The target is the endoribonuclease YbeY from Candidatus Amesbacteria: MINTVIINELGYKVDRDGLLAAVEETIRSKGVKERTEIVISLVDEAEMKKLHKQYMETDETTDVLSFPLEFDRVYPDGITRLGDIAVCVPVAERQARENGRSIQEEINFLVRHGAMHLLGVHHE

The starting binder is an antibody Fv: VH: QVQLQESGPGLVKPSQTLSLTCSFSGFSSKRTLGILGWIRQPSGKGLEWLAYIYSNDKKRYNPSLKSRLTISKDTSKNQVSLKITSVTAADTAVYFCARLAPGRLDYWGQGTLVTVSS VL: DIQMTQSTSSLSASVGDRVTITCRASQRISYYLAWYQQKPGKAVKLLIYYASLLQSGVPSRFSGSGSGTDYTLTISSLQQEDFATYFCQQSYQDSPTFGQGTKLEIK

The site spans a helix carrying Glu47, Lys50, Lys53, Gln54 and Tyr55, strands that present Ile7, Phe67 and Asp84, and a long loop beginning at Leu69. Binder residues are always marked heavy or light, unmarked ones belong to YbeY, and numbering is sequential along each chain. All the structures and outcomes described here are predictions, and none has been measured at the bench.

We begin with heavy A101S in CDR-H3, where the alanine rests against Leu69. The change is predicted to improve the Fv's grip on the target, so it enters the working design. The serine only grazes Tyr55 and Leu69, but its surroundings shift: heavy Ile35 meets Tyr55, heavy Thr32 meets Glu70 and heavy Tyr54 meets Glu57, while a few other contacts lapse. The benefit probably comes from this resettling.

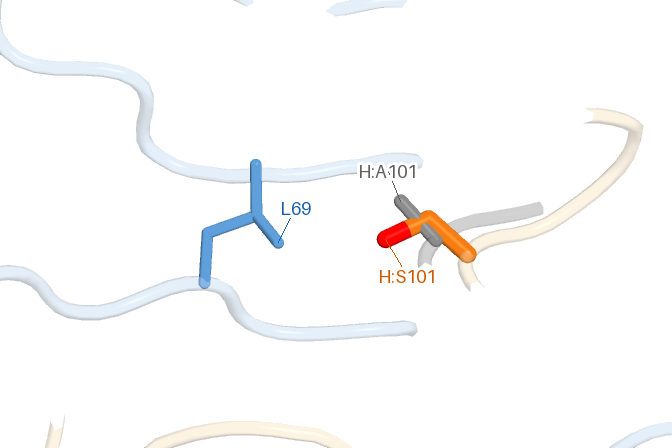
Heavy A101S beside Leu69, with the old side chain gray, the new one orange and the target blue. Throughout, dashed lines are the polar contacts of just the one model drawn; the text counts only contacts that most of the models share.

Light Y31F removes the hydroxyl from a CDR-L1 tyrosine that lies against Ile7, Glu9 and Glu47 and hydrogen-bonds to Glu47. This variant is modelled as a worse binder than the working design. The ring keeps Ile7 and Glu9, and the backbone now bonds to Glu9, but the link to Glu47 is gone. That suggests the hydroxyl matters, and the tyrosine stays.

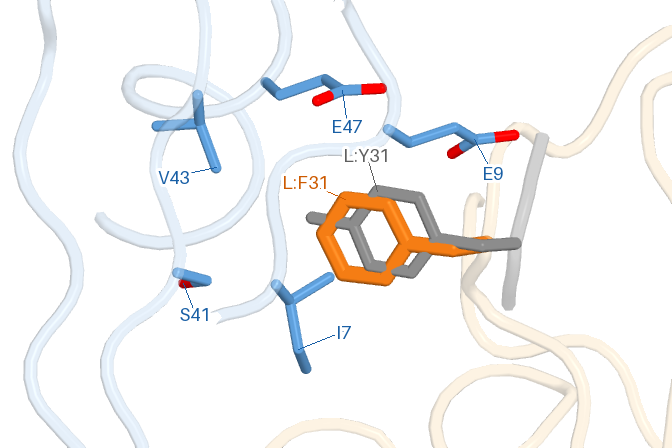
Light Y31F with Ile7, Glu9 and Glu47.

Heavy Y54F and heavy K58M come together in CDR-H2. The tyrosine bonds to the Gln54 backbone and touches Gln54, Tyr55 and Glu57, while the lysine just brushes Lys53. Once both are introduced, predicted binding weakens. The phenylalanine retains Tyr55 and Glu57, and the methionine also reaches Glu57. The lost backbone hydrogen bond is a plausible cause, though the two changes cannot be separated, and neither is kept.

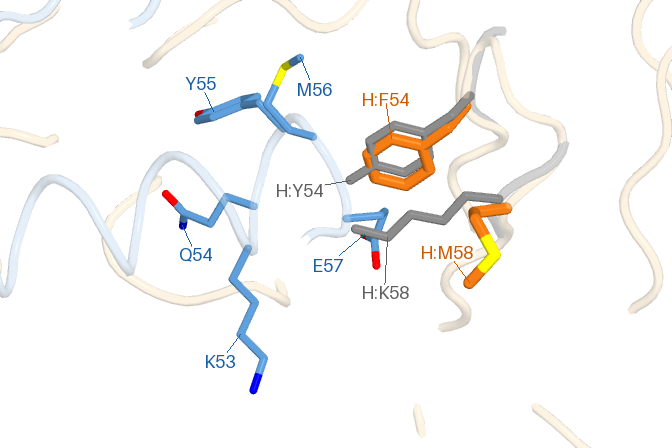
Heavy Y54F and K58M along the stretch from Lys53 to Glu57.

Light D94Q replaces a CDR-L3 aspartate that forms a salt bridge with Lys53. Grafting it onto the working design leaves the computed grip about the same. Glutamine hydrogen-bonds to the Lys53 backbone and to Glu57 and leans on Gln54, apparently a fair exchange for the charge pair. The aspartate is retained.

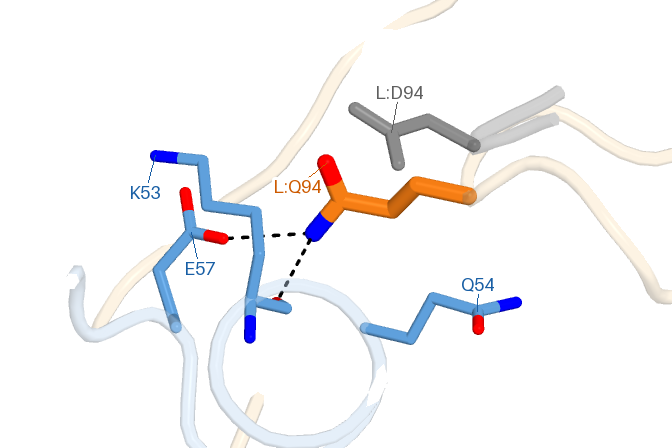
Light D94Q with Lys53, Gln54 and Glu57.

Light Y31E returns to the tyrosine that covers Ile7 and Glu9 and bonds to Glu47. The variant is predicted to be a far worse binder, and it is dropped. It cannot be placed on the target with confidence, so there are no new contacts to read. Most likely, losing the ring and putting a carboxylate near two glutamates both count against it.

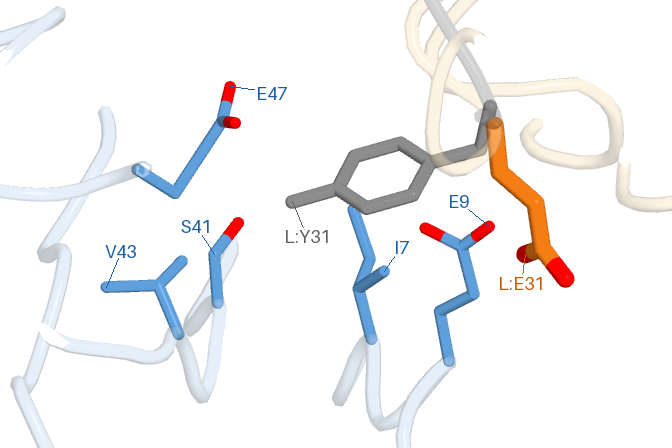
Light Y31E with Ile7, Glu9 and Glu47.

Light Y50F alters a CDR-L2 tyrosine that sits against Ile7. With it in place, the modelled Fv binds neither appreciably tighter nor weaker. Phenylalanine makes the same contact, so here, unlike at light position 31, the ring seems sufficient. The working design keeps its tyrosine.

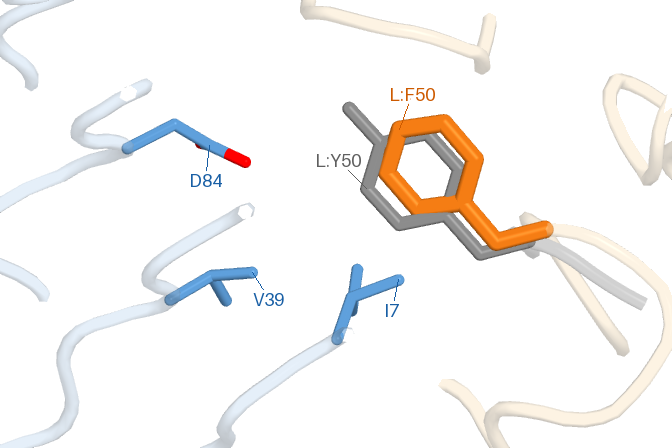
Light Y50F with Ile7, Val39 and Asp84.

Heavy S101W and heavy P102I change adjacent CDR-H3 residues: the serine that skims Tyr55 and Leu69, and the proline nestled against Tyr55 and Phe67. Together they loosen the predicted grip and are set aside. Tryptophan reaches Phe67, Pro68 and Leu69, and isoleucine keeps the proline's partners, yet contacts elsewhere disappear, including the bond from light Tyr31 to Glu47. Added bulk or the loss of proline's rigidity may disturb how the whole Fv sits.

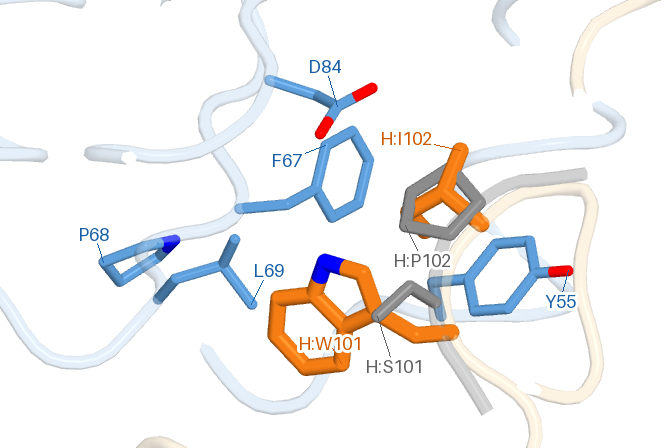
Heavy S101W and P102I with Tyr55, Phe67, Pro68 and Leu69.

Heavy F27W enlarges a CDR-H1 ring that touches Glu70, and it is paired with heavy S55R, at a CDR-H2 serine whose backbone bonds to Glu57. This variant is computed to be a better binder, and both changes are carried forward. Tryptophan stays on Glu70, while arginine forms a salt bridge with Glu57. A broader ring and a complementary charge are both reasonable explanations, but neither is tested alone.

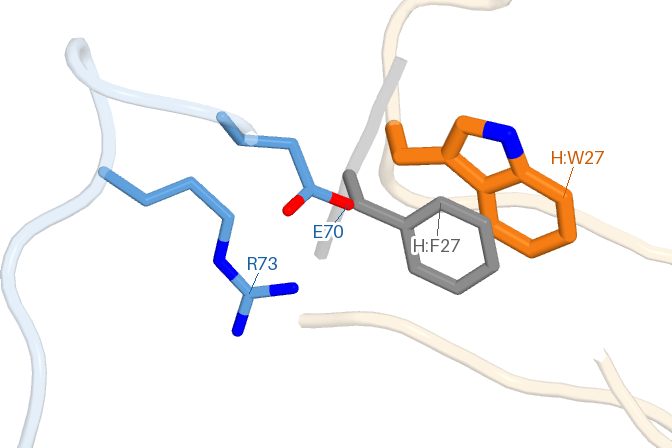
Heavy F27W with Glu70 and Arg73.

Heavy R104N exchanges the CDR-H3 arginine that pairs with Asp84 for a short, neutral amide. Once it is introduced, the Fv is expected to bind far more weakly, so the arginine stays. No reliable bound arrangement emerges. Presumably asparagine has neither the reach nor the charge to stand in for that salt bridge.

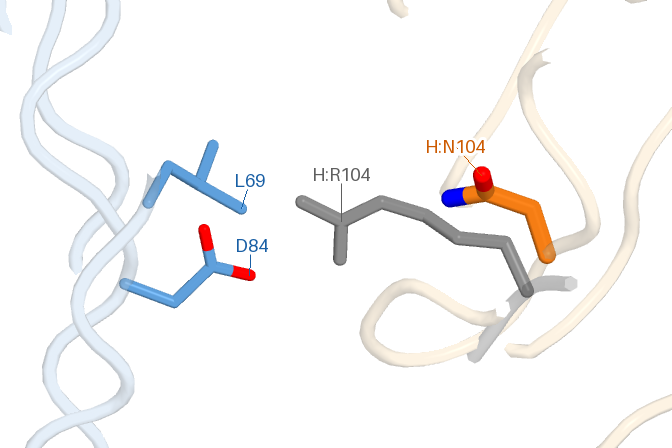
Heavy R104N with Leu69 and Asp84.

Heavy T32M and heavy P102Y alter the CDR-H1 threonine touching Glu70 and the proline lying against Tyr55 and Phe67. Adding them to the working design greatly loosens its predicted grip, and both are discarded. The complex is too uncertain to yield contacts. Both variants that replace this proline with something larger fare worse, which hints at limited room or a required loop shape, although each carries a second change.

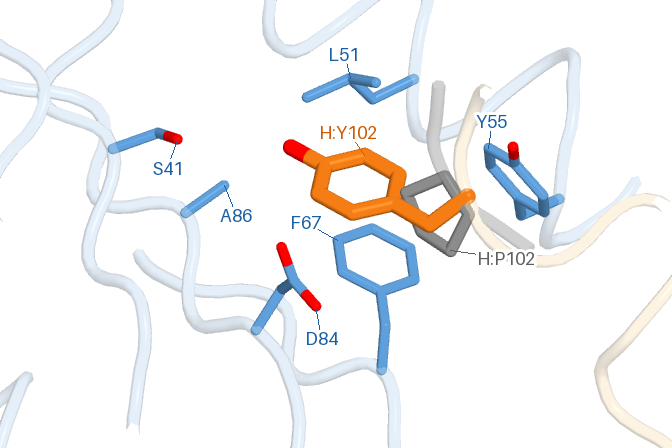
Heavy P102Y with Leu51, Tyr55, Phe67 and Asp84.

Heavy L33F changes a CDR-H1 leucine that has no consistent partner on the target in the working design. The variant is modelled as about as good a binder, and it is not adopted. The phenylalanine only glances off Glu70, probably too little contact to matter.

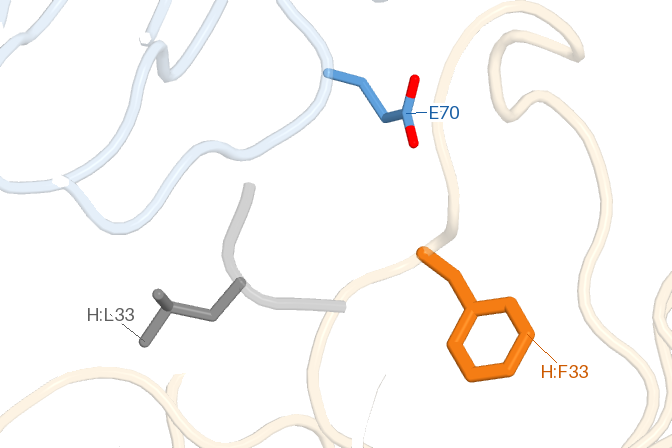
Heavy L33F near Glu70, with the old binder superimposed on the new pose.

Light Y92P puts proline in place of a CDR-L3 tyrosine that lies along Lys50. With this change, predicted binding becomes weaker, and the tyrosine is kept. Proline touches Gln54, but the backbones of light Ser91 and light Gln93 lose their hydrogen bonds to that residue. Light Tyr31 also trades its bond to Glu47 for one to Ser41, as light Ser30 picks up Glu47. Proline probably distorts a loop whose main chain helps hold the helix.

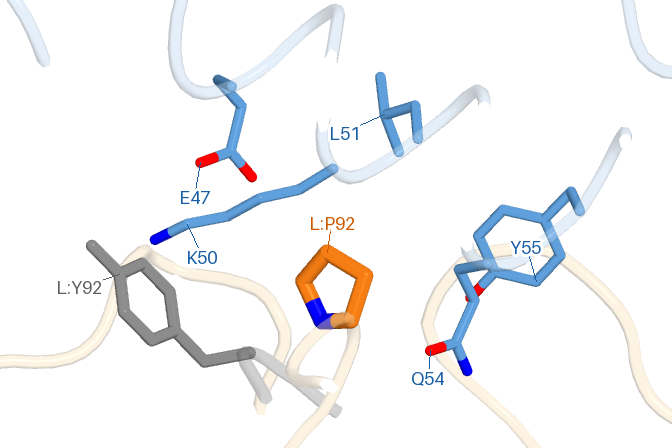
Light Y92P with Glu47, Lys50 and Gln54.

Heavy D106I replaces a CDR-H3 aspartate that makes only slight contact with Leu69. Grafting it in improves the computed grip, and it joins the working design. Isoleucine settles against Arg81, and heavy Arg99 gains a hydrogen bond to the Pro68 backbone. One might expect an acid to suit a site near arginine, but the aspartate makes no salt bridge there, and nonpolar contact with the long side chain seems more useful.

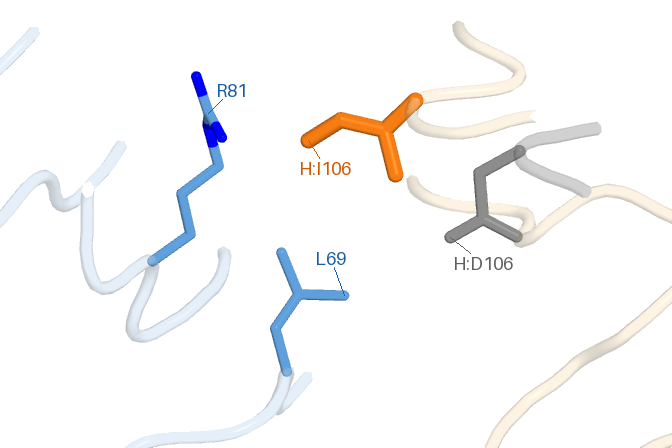
Heavy D106I with Leu69 and Arg81.

Heavy Y54N is combined with light S91T in CDR-L3. The tyrosine touches Gln54 and Tyr55 and bonds to the Gln54 backbone, while the serine's backbone bonds to Lys50 and Gln54. The variant is predicted to bind about as well as the working design and is not carried forward. Asparagine bonds to the backbones of Tyr55 and Met56, heavy Tyr52 takes over the Gln54 backbone, and threonine keeps only the bond to Gln54. New polar contacts may offset the losses, an option the earlier phenylalanine side chain lacks.

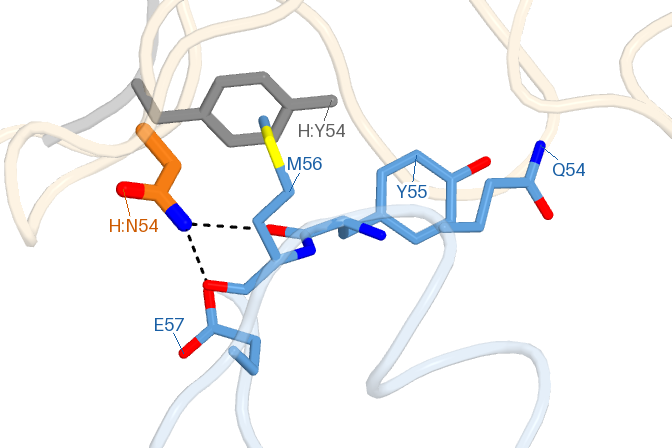
Heavy Y54N with Gln54, Tyr55, Met56 and Glu57.

Heavy R104T puts a small hydroxyl-bearing residue in place of the arginine paired with Asp84. Once it is introduced, the modelled Fv becomes a far weaker binder, and the change is rejected. Threonine finds no lasting contact, and hydrogen bonds to Pro68, Glu47 and Arg81 are lost elsewhere. Heavy Ser101 does bond to Asp84, but a neutral hydroxyl appears to be a poor substitute for the charge.

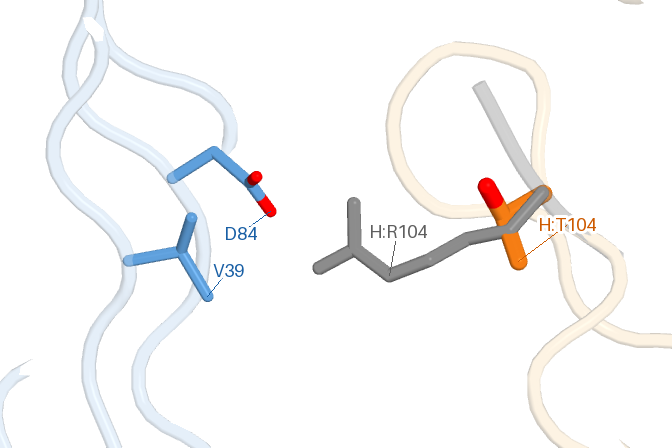
Heavy R104T with Val39 and Asp84.

The best design overall carries heavy F27W, S55R, A101S and D106I, has a confidently modelled interface, and is predicted to bind far better than the start: VH: QVQLQESGPGLVKPSQTLSLTCSFSGWSSKRTLGILGWIRQPSGKGLEWLAYIYRNDKKRYNPSLKSRLTISKDTSKNQVSLKITSVTAADTAVYFCARLSPGRLIYWGQGTLVTVSS VL: DIQMTQSTSSLSASVGDRVTITCRASQRISYYLAWYQQKPGKAVKLLIYYASLLQSGVPSRFSGSGSGTDYTLTISSLQQEDFATYFCQQSYQDSPTFGQGTKLEIK

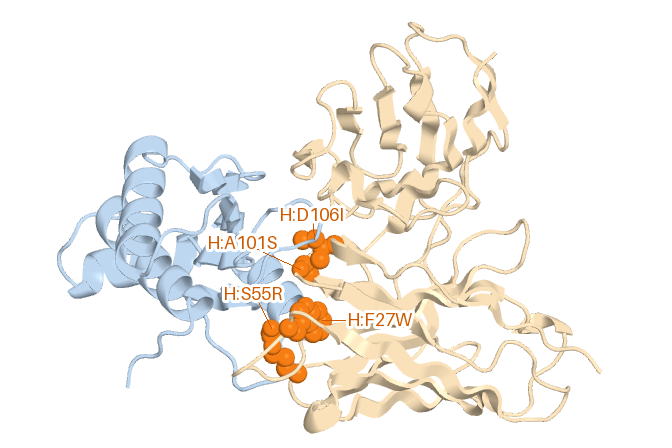
The final complex, with YbeY pale blue, the Fv pale orange and the side chains that differ from the start as orange spheres.

Against this face of YbeY, the predictions most clearly favor arginine at heavy 104, paired with Asp84, and tyrosine at light 31, with its ring by Glu9 and its hydroxyl on Glu47. They also favor a compact CDR-H3 tip by Tyr55 and Phe67, with serine at heavy 101 and proline at heavy 102, and a nonpolar isoleucine at heavy 106 against Arg81. Heavy Trp27 and heavy Arg55 are supported as a pair. In the final complex that arginine lies against Pro68, so its salt bridge to Glu57 should not be counted on.

Along the helix, the models prefer a CDR-L3 backbone free to bond with Gln54, and probably a side chain able to hydrogen-bond at heavy 54. Heavy 33, light 50 and light 94 tolerate the replacements tried. The predictions argue against short neutral residues at heavy 104, an acid or a bare phenyl ring at light 31, proline at light 92 and, less certainly, extra bulk at heavy 101 and 102.